# Recognition of RraB by an antibody Fv

An aspartate, set between a methionine and a valine on a β-strand, marked the centre of the binding site on RraB, the ribonuclease E inhibitor of Gammaproteobacteria. Every structure and outcome described here came from a model's prediction, and none from experiment.

Target sequence: MITKDSLIEMFNNISINTDWDMSKPMLWGYFFTDSNKEKLEKIAPLLEAEGYRVIDIYLSDKDTPNDIDLWWLHIEKIEIHTPDTLLKSNAFFYKFAENNNIDSYDGMDVGPISNIQPNH

Starting Fv: VH: QVQLVQSGAEVKKPGASVKVSCKASGYTFTYYLMNWVRQAPGQGLEWMGWIFLASGETNYAQKVQGRVTMTADTSTSTAYMDLRSLRSDDTAVYYCARSPYRSRFSNKGSRIVWGQGTTVTVSS VL: DIVMTQTPLSLSVTPGQPASISCKSSQSLVDIFGKTLLYWYLQKPGQPPQLLIYEASNRKSGVPDRFSGSGSGTDFTLKISRVEAEDVGIYYCMQALQTPWTFGQGTKVEIK

Co-folded model of the target and the binder:
Amino acid sequence: MITKDSLIEMFNNISINTDWDMSKPMLWGYFFTDSNKEKLEKIAPLLEAEGYRVIDIYLSDKDTPNDIDLWWLHIEKIEIHTPDTLLKSNAFFYKFAENNNIDSYDGMDVGPISNIQPNH
Amino acid sequence: QVQLVQSGAEVKKPGASVKVSCKASGYTFTYYLMNWVRQAPGQGLEWMGWIFLASGETNYAQKVQGRVTMTADTSTSTAYMDLRSLRSDDTAVYYCARSPYRSRFSNKGSRIVWGQGTTVTVSS
Amino acid sequence: DIVMTQTPLSLSVTPGQPASISCKSSQSLVDIFGKTLLYWYLQKPGQPPQLLIYEASNRKSGVPDRFSGSGSGTDFTLKISRVEAEDVGIYYCMQALQTPWTFGQGTKVEIK
Repeated sequence: MITKDSLIEMFNNISINTDWDMSKPMLWGYFFTDSNKEKLEKIAPLLEAEGYRVIDIYLSDKDTPNDIDLWWLHIEKIEIHTPDTLLKSNAFFYKFAENNNIDSYDGMDVGPISNIQPNH
Repeated sequence: QVQLVQSGAEVKKPGASVKVSCKASGYTFTYYLMNWVRQAPGQGLEWMGWIFLASGETNYAQKVQGRVTMTADTSTSTAYMDLRSLRSDDTAVYYCARSPYRSRFSNKGSRIVWGQGTTVTVSS
Repeated sequence: DIVMTQTPLSLSVTPGQPASISCKSSQSLVDIFGKTLLYWYLQKPGQPPQLLIYEASNRKSGVPDRFSGSGSGTDFTLKISRVEAEDVGIYYCMQALQTPWTFGQGTKVEIK
């Protein structure tokens, strides 16, 4: 599980390595994984109802053809986080995955609201 | 599994243009960058630019700014690199390389996937 | 631009002996999530570069365990515990923290 100390470190790294203002809305992404694509398809509307935009359901890269399929569900929301509010959101996503028999909640990303600017 | 399959070798004269294609298979296209990298004979690797496949936004290396156009066709999962006003020093193997749009806080690592390369020879 | 400095530029190795390649970056390669965006590639003669190590220390599946990557921040090492004939080629480090991607000069590994 993602710890509060890991989130504090992440916010510190953002402060050191970017000019982003984390007190303003940012584009936050969240990720679920499962070996069964259909399970992710079924929860996508539930997450939309919670106010998230569904971006994609996609197959993870494999190193060899024999690797098992691992599917990703990518959702986004424009919001403001601190380490504490992000920890609470992560707790919700962990419980949501458990309640819906999803294999894993696999973390988040963040960047400027423009979808065209990669983060570093 | 994701594979990037590039178009075949090209021989061109100085002043001509070349358009190299890079077709993704095994997974589609969204929320990735397609990078282009070249390698002149006996030389190291040189990044040329990227295109963001979802939006069509591009970022070009200064050395090729003004001579290169990168495009994508999401319906065919194919990226293109068009290099104009070719010179003899554009002779190289050209690679496409797909990278994640963003890094993530996740214990599942990100990989960069490379095409097989396209040899472009520019000679008089 | 992040400068990548690779040493040595050439190695001649007796089969079965270890090899070590250093790569140094002009700035930290650690991203906002604590990932180190340093990659090691092998380019065999006449072939495209092949990924060996991603994110500084993770071996791509199918790469023999005699290959290992280590380091953090700005100083990185690729080790081959016992060099075999199939390991001949040019090794590159690459940073993907920011554009332009930049590469070390390459290390040519040969069997003597």

Binder residues carry HC or LC for heavy or light chain and are numbered sequentially along each; unprefixed residues belong to RraB. Initially, the HC CDR3 loop lay across the strand bearing that aspartate, Asp109, while LC CDR1 met a neighbouring helix. Each variant was built on and compared with the incumbent, the best design so far.

## HC Thr30→Glu/Trp50→Phe

HC Thr30, in CDR1, had no stable contact, while HC Trp50, in CDR2, rested on Pro118. Relative to the incumbent, the pair seemed in the model to leave complex formation unaffected. The glutamate grazed Asn119 and the phenylalanine lost Pro118, suggesting that this packing contributed little in the starting pose.

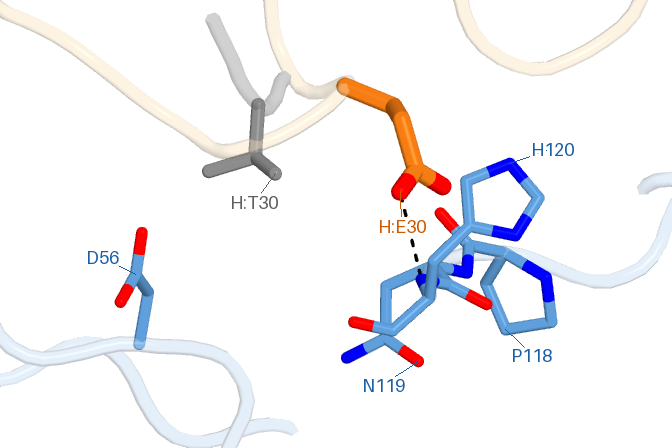
HC Thr30→Glu is shown with Asp56, Pro118, Asn119 and His120, the old side chain in gray, the new in orange and target residues in blue. In every panel, a dashed line is a polar contact in that particular model; the discussion ignores those that don't recur across predictions.

## HC Glu57→Asp/Lys108→His

HC Glu57, in CDR2, lay against Ile116; HC Lys108, in CDR3, touched Leu70 and Trp72 and formed a salt bridge with Asp106. Predicted affinity stayed about the same. The shorter acid scarcely reached Ile116, and histidine kept only Trp72, so the salt bridge appeared dispensable here.

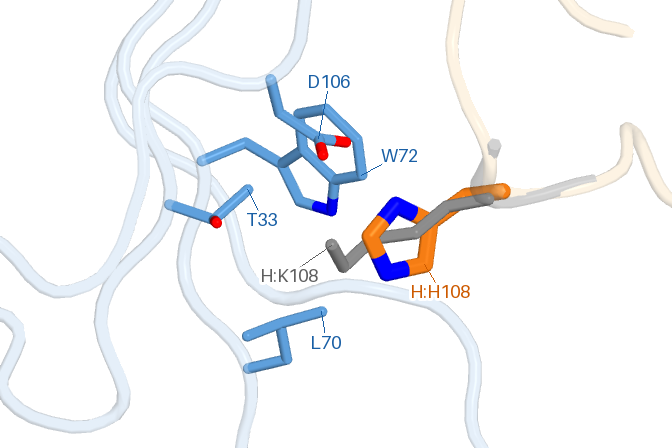
HC Lys108→His is shown with Leu70, Trp72 and Asp106.

## HC Tyr101→Gly/Arg111→Lys

Within CDR3, HC Tyr101 brushed Ile116 through Asn119, and HC Arg111 paired with Asp63. Our model estimated that the mutations diminished binding. Lysine preserved the salt bridge, but glycine made no contact and HC Arg102 lost its packing on Asp109. Glycine's flexibility may have loosened the loop.

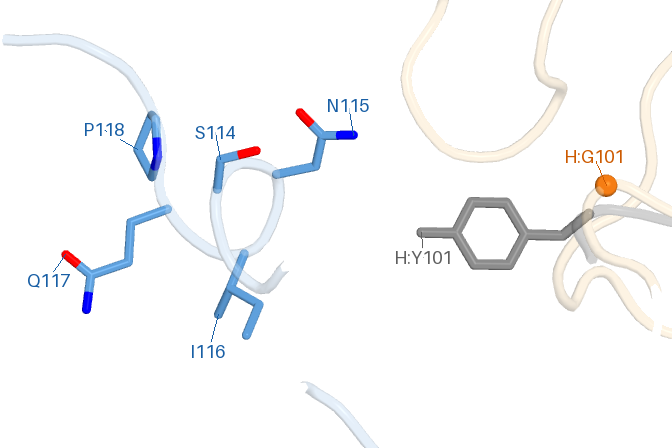
HC Tyr101→Gly is shown with Ser114 through Pro118.

## HC Arg102→Leu/Ser103→Arg

HC Arg102 lay along Asp109, Val110 and Gly111, salt-bridging the first and hydrogen-bonding to the Leu27 backbone. The HC Ser103 backbone bonded to Asn119. Against the incumbent, these mutations were predicted to disfavor complex formation. Both new residues only skimmed Asp109, and the pose shifted. Moving the positive charge one position along apparently could not reproduce its interactions.

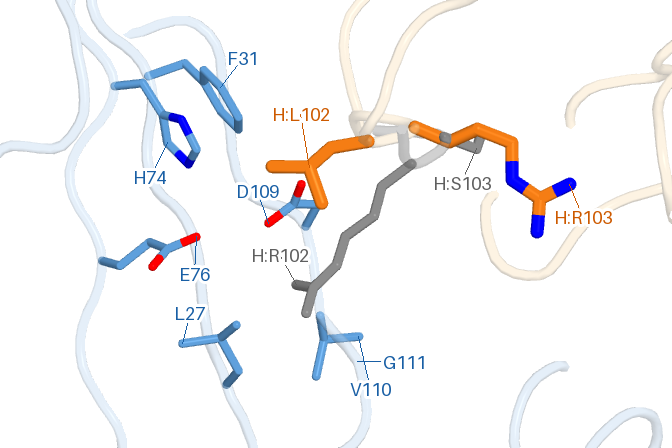
HC Arg102→Leu/Ser103→Arg is shown with Leu27, Asp109, Val110 and Gly111.

## HC Glu57→Leu/Ser106→Tyr

HC Glu57 touched Ile116, and HC Ser106, in CDR3, hydrogen-bonded to the Asp106 backbone. Predicted affinity went down. Leucine retained Ile116, but tyrosine found no partner, and the Fv shifted, losing its packing on Pro118. The ring may have been too bulky for a position suited to a short hydroxyl.

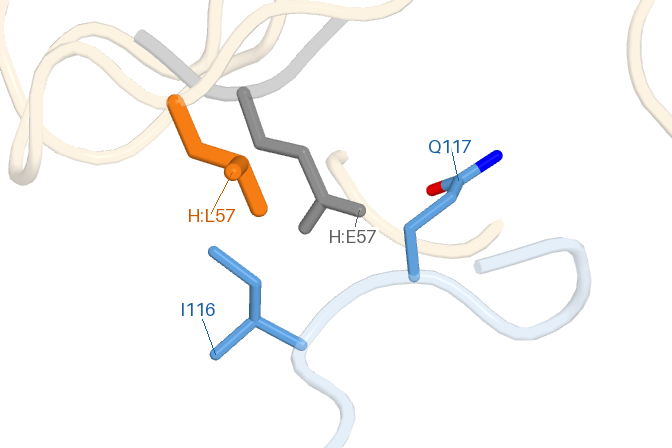
HC Glu57→Leu is shown with Ile116 and Gln117.

## HC Arg102→Lys/Phe105→Leu

HC Arg102 paired with Asp109. HC Phe105, also in CDR3, packed against Ile2, Ser6, Met10 and Met108, and shared a backbone hydrogen bond with Met108. Our model estimated essentially no change in binding. Lysine kept the salt bridge, and leucine kept the backbone bond and most of the packing, which probably explained the tolerance.

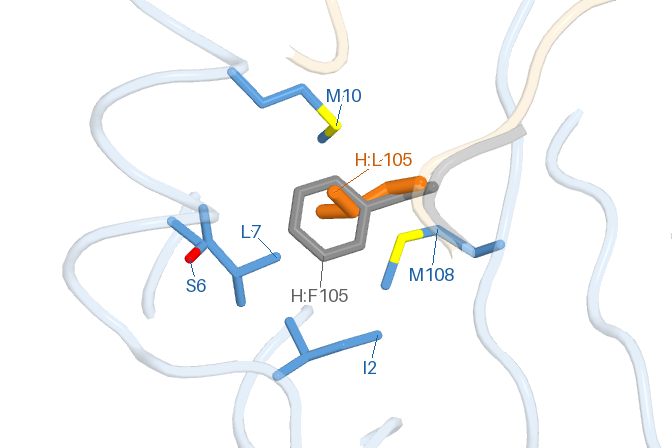
HC Phe105→Leu is shown with Ile2, Ser6, Met10 and Met108.

## LC Ile32→Lys/Gln98→Asn

LC Ile32, in CDR1, nestled against Asn13, Ile14 and Trp20, its backbone bonded to Asn13. LC Gln98, in CDR3, grazed His120. In the model, the pair appeared to disfavor complex formation. Lysine retained Ile14 and Trp20 but lost Asn13, and asparagine made no contact. A charged residue probably suited this largely nonpolar patch poorly.

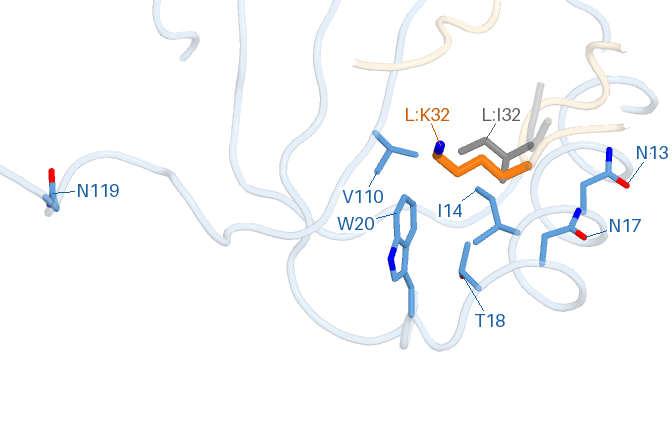
LC Ile32→Lys is shown with Asn13, Ile14 and Trp20.

## HC Arg102→His/LC Ile32→Val

HC Arg102 held Asp109, while LC Ile32 held Asn13, Ile14 and Trp20. Predicted affinity fell. In a shifted pose, histidine merely brushed Asn115, and valine touched Ile14 and Thr18 without bonding to Asn13. Histidine, shorter and mostly neutral, was probably a poor partner for the aspartate, though either loss could have been responsible.

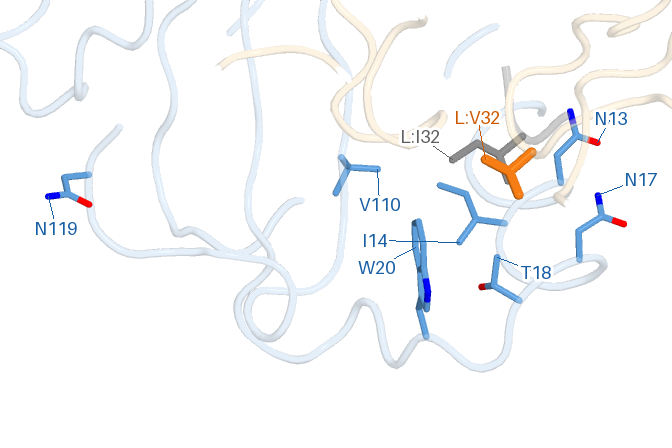
LC Ile32→Val is shown with Asn13, Ile14, Thr18 and Trp20.

## HC Glu57→Asp/LC Gln98→Lys

HC Glu57 rested on Ile116, and LC Gln98 just reached His120. Our model estimated that binding was about unchanged. The replacements touched those same partners faintly, as might be expected of peripheral positions.

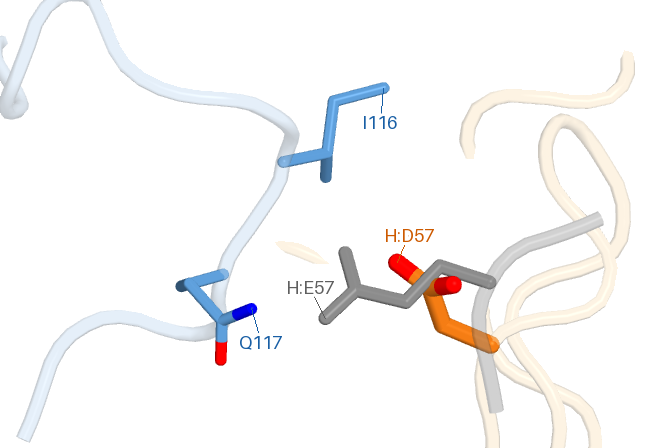
HC Glu57→Asp is shown with Ile116 and Gln117.

## HC Tyr32→Trp/LC Ala96→Asp

HC Tyr32, in CDR1, lightly touched Tyr58 and Asp61; LC Ala96, in CDR3, had no steady partner. Relative to the incumbent, the pair was predicted to favor complex formation, and this variant became the incumbent. Tryptophan packed against Tyr58, and the HC Arg111 backbone gained a bond to Asp61. The larger ring plausibly closed a gap, although the aspartate, which made no steady contact, could have helped indirectly.

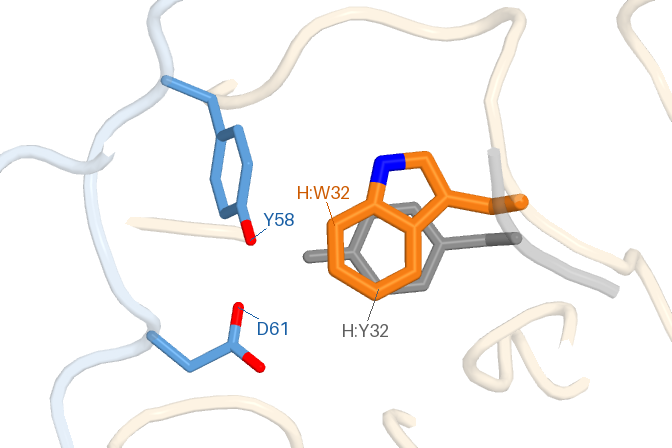
HC Tyr32→Trp is shown with Tyr58 and Asp61.

## HC Tyr31→His/Arg102→Lys/Phe105→Ile/LC Leu97→Ser

HC Tyr31, in CDR1, lay on Ile55; HC Arg102 and HC Phe105 gripped Asp109 and Met108; LC Leu97, in CDR3, had no partner. Predicted affinity dropped sharply. Histidine gained a bond to Asp56 and serine remained free, but the pose shifted, lysine lost contact, and isoleucine lost the Met108 backbone bond. Since lysine had been tolerated earlier, the β-branched isoleucine may have distorted the loop.

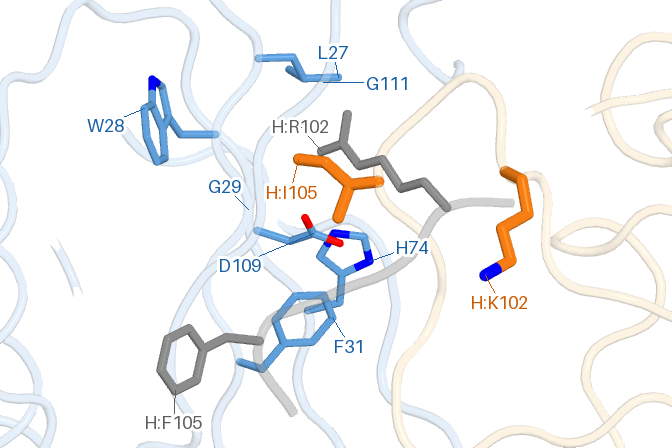
HC Arg102→Lys/Phe105→Ile is shown with Leu27, Phe31 and Asp109.

## HC Tyr101→Pro/Phe105→Ser

In the incumbent, HC Tyr101 touched His74 and bonded to Glu76, while HC Phe105 contacted Ile2, Ser6 and Met108. Our model estimated that the mutations boosted binding, and both were carried forward. Serine kept the backbone pairing with Met108 and added a side-chain bond to that backbone, while HC Tyr31 took over Glu76. Proline had no steady contact but may have stiffened the loop where glycine could not. Their contributions were not separated.

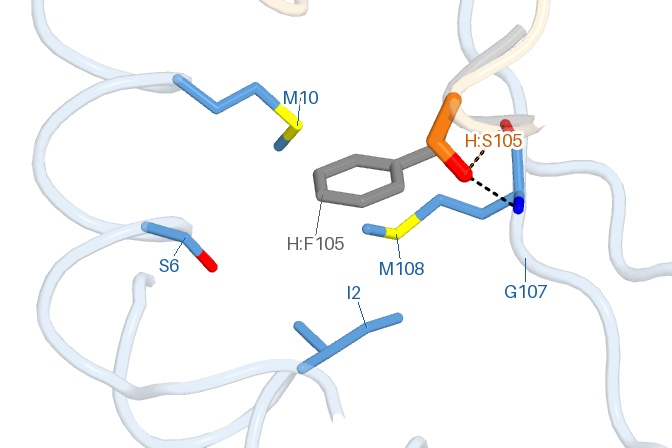
HC Phe105→Ser is shown with Ile2, Ser6, Met10 and Met108.

## HC Tyr31→Arg/Ser103→Asp

HC Tyr31 packed on Ile55 and His74 and bonded to Glu76; HC Ser103 grazed Asp109. The pair was predicted to disfavor complex formation strongly relative to the incumbent. The pose shifted, with arginine on Tyr58, HC Trp32 displaced from it, and aspartate making only glancing contacts. Losing the tyrosine's seat may have been costly, as may placing an acid near Asp106 and Asp109.

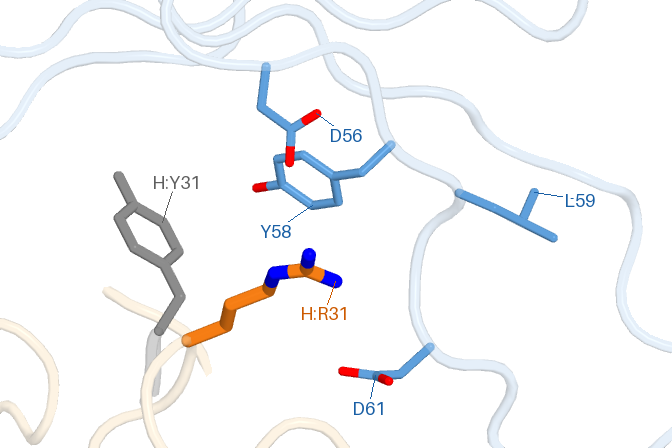
HC Tyr31→Arg is shown with Asp56, Tyr58 and Asp61, the old binder laid onto the new pose.

## HC Val113→Tyr/LC Ile32→Tyr

HC Val113, in CDR3, brushed Asp61; LC Ile32 packed on Ile14 and Trp20 and bonded to Asn13. Predicted affinity declined. The HC tyrosine found no partner, while the LC tyrosine covered the whole patch but lacked the backbone bond. Bonds to Asp56 and Asp61 also disappeared, and added bulk apparently did not compensate.

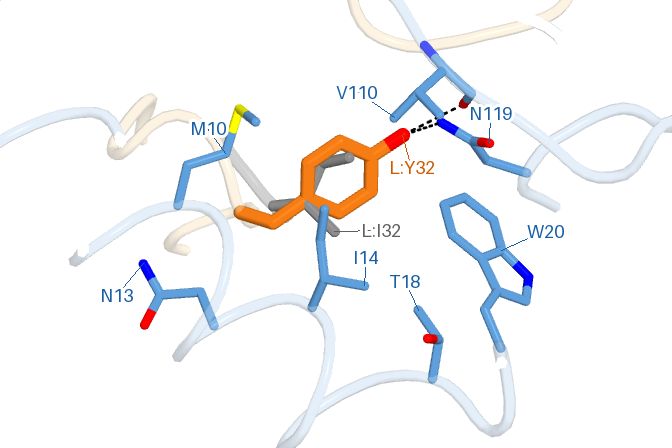
LC Ile32→Tyr is shown with Asn13, Ile14 and Trp20.

## HC Trp50→Ser/Ser103→Tyr/Lys108→His/LC Ile32→His

HC Trp50 had no stable contact by now, HC Ser103 grazed Asp109, HC Lys108 held Trp72 and Asp106, and LC Ile32 bonded to Asn13. Our model estimated greatly diminished binding. Serine stayed free, tyrosine lodged among Leu27, Phe31, His74 and Val110, and the HC and LC histidines bonded to Tyr58 and Asp109, respectively. These gains came in a shifted pose and probably could not offset the lost links to Asp106, Asn13 and Glu76.

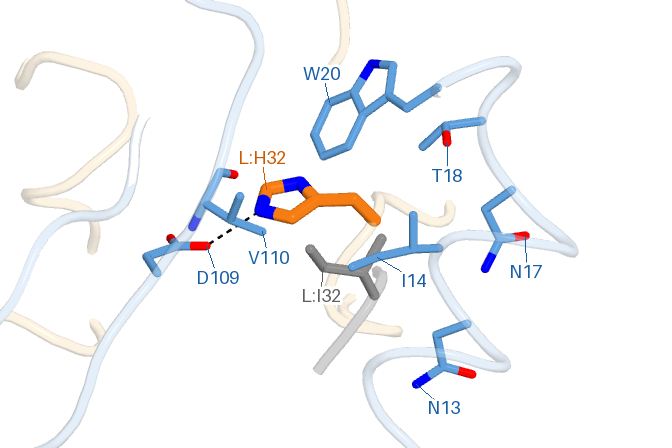
LC Ile32→His is shown with Asn13, Trp20, Asp109 and Val110.

## HC Ser103→Pro/LC Gln98→Lys

HC Ser103 barely reached Asp109, and LC Gln98 had no steady contact. Compared with the incumbent, the model suggested that complex formation was unaffected. Proline skimmed Asp109 and Gln117, and lysine skimmed Asn119, so little appeared to be gained or lost.

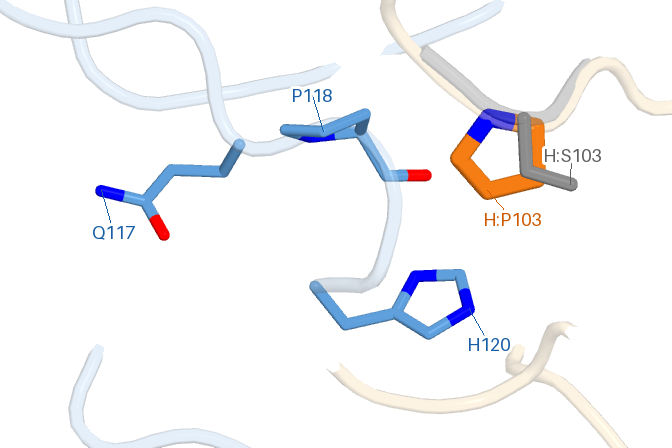
HC Ser103→Pro is shown with Gln117, Pro118 and His120.

## HC Pro100→Arg/Ser103→Asp/Ser110→Pro/LC Thr99→Ser

Among these CDR3 residues, HC Pro100 and LC Thr99 lacked steady contacts, HC Ser103 grazed Asp109, and HC Ser110 grazed Tyr58 and Asp61. Predicted affinity went up, and all the mutations were kept. The aspartate hydrogen-bonded to His120, while the LC serine and HC Trp50 bonded to its backbone. Arginine and proline made only light contacts. Securing the target's tail was the likely gain, although no mutation could be credited alone. The same aspartate had lacked this partner when combined with HC Tyr31→Arg.

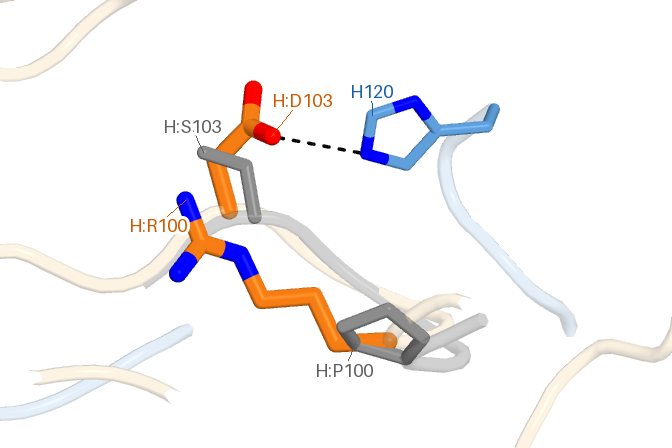
HC Pro100→Arg/Ser103→Asp is shown with His120.

## The resulting Fv

That variant was the best overall, with a confidently modelled interface and far stronger predicted binding than the starting Fv. It carried HC Tyr32→Trp/Pro100→Arg/Tyr101→Pro/Ser103→Asp/Phe105→Ser/Ser110→Pro and LC Ala96→Asp/Thr99→Ser.

Final Fv: VH: QVQLVQSGAEVKKPGASVKVSCKASGYTFTYWLMNWVRQAPGQGLEWMGWIFLASGETNYAQKVQGRVTMTADTSTSTAYMDLRSLRSDDTAVYYCARSRPRDRSSNKGPRIVWGQGTTVTVSS VL: DIVMTQTPLSLSVTPGQPASISCKSSQSLVDIFGKTLLYWYLQKPGQPPQLLIYEASNRKSGVPDRFSGSGSGTDFTLKISRVEAEDVGIYYCMQDLQSPWTFGQGTKVEIK

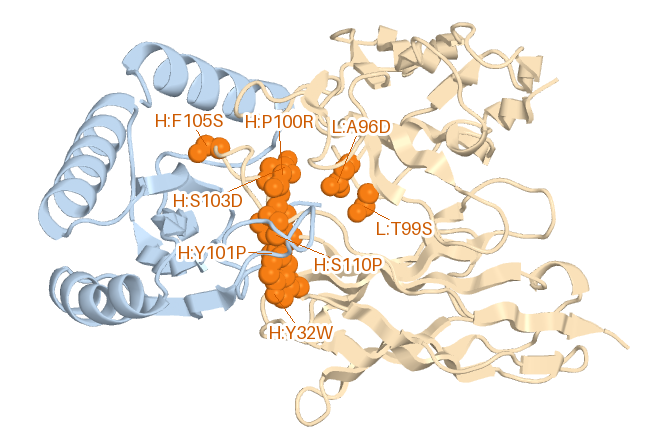
The final complex is shown with RraB in pale blue, the Fv in pale orange and side chains differing from the start as orange spheres.

## What RraB wants from a binder

The predictions favored an HC CDR3 fitted closely to the strand from Asp106 to Gly111. This called for a long, basic side chain at HC 102, preferably arginine, and a residue at HC 105 that preserved the backbone bond to Met108; serine served without any ring. HC Pro101 and the small HC Ser106 suited the loop, HC Arg104 engaged Phe31 and Tyr58, and HC Arg98, Lys108 and Arg111 complemented Asp61, Asp106 and Asp63.

At the flanks, the model favored aromatics at HC 31 and 32 against Ile55 and Tyr58, and isoleucine at LC 32, where every replacement lost the Asn13 backbone bond. Short polar residues, HC Asp103, LC Asp96 and LC Ser99, together held His120, the last residue of the modelled sequence.

The predictions argued against leucine or histidine at HC 102, glycine at HC 101, isoleucine at HC 105, tyrosine at HC 103 or 106, and replacing HC Tyr31 or LC Ile32, although each was tested only alongside other mutations. Above all, they favored preserving the pose: every variant that shifted it was predicted to bind more weakly, whatever new contacts it made.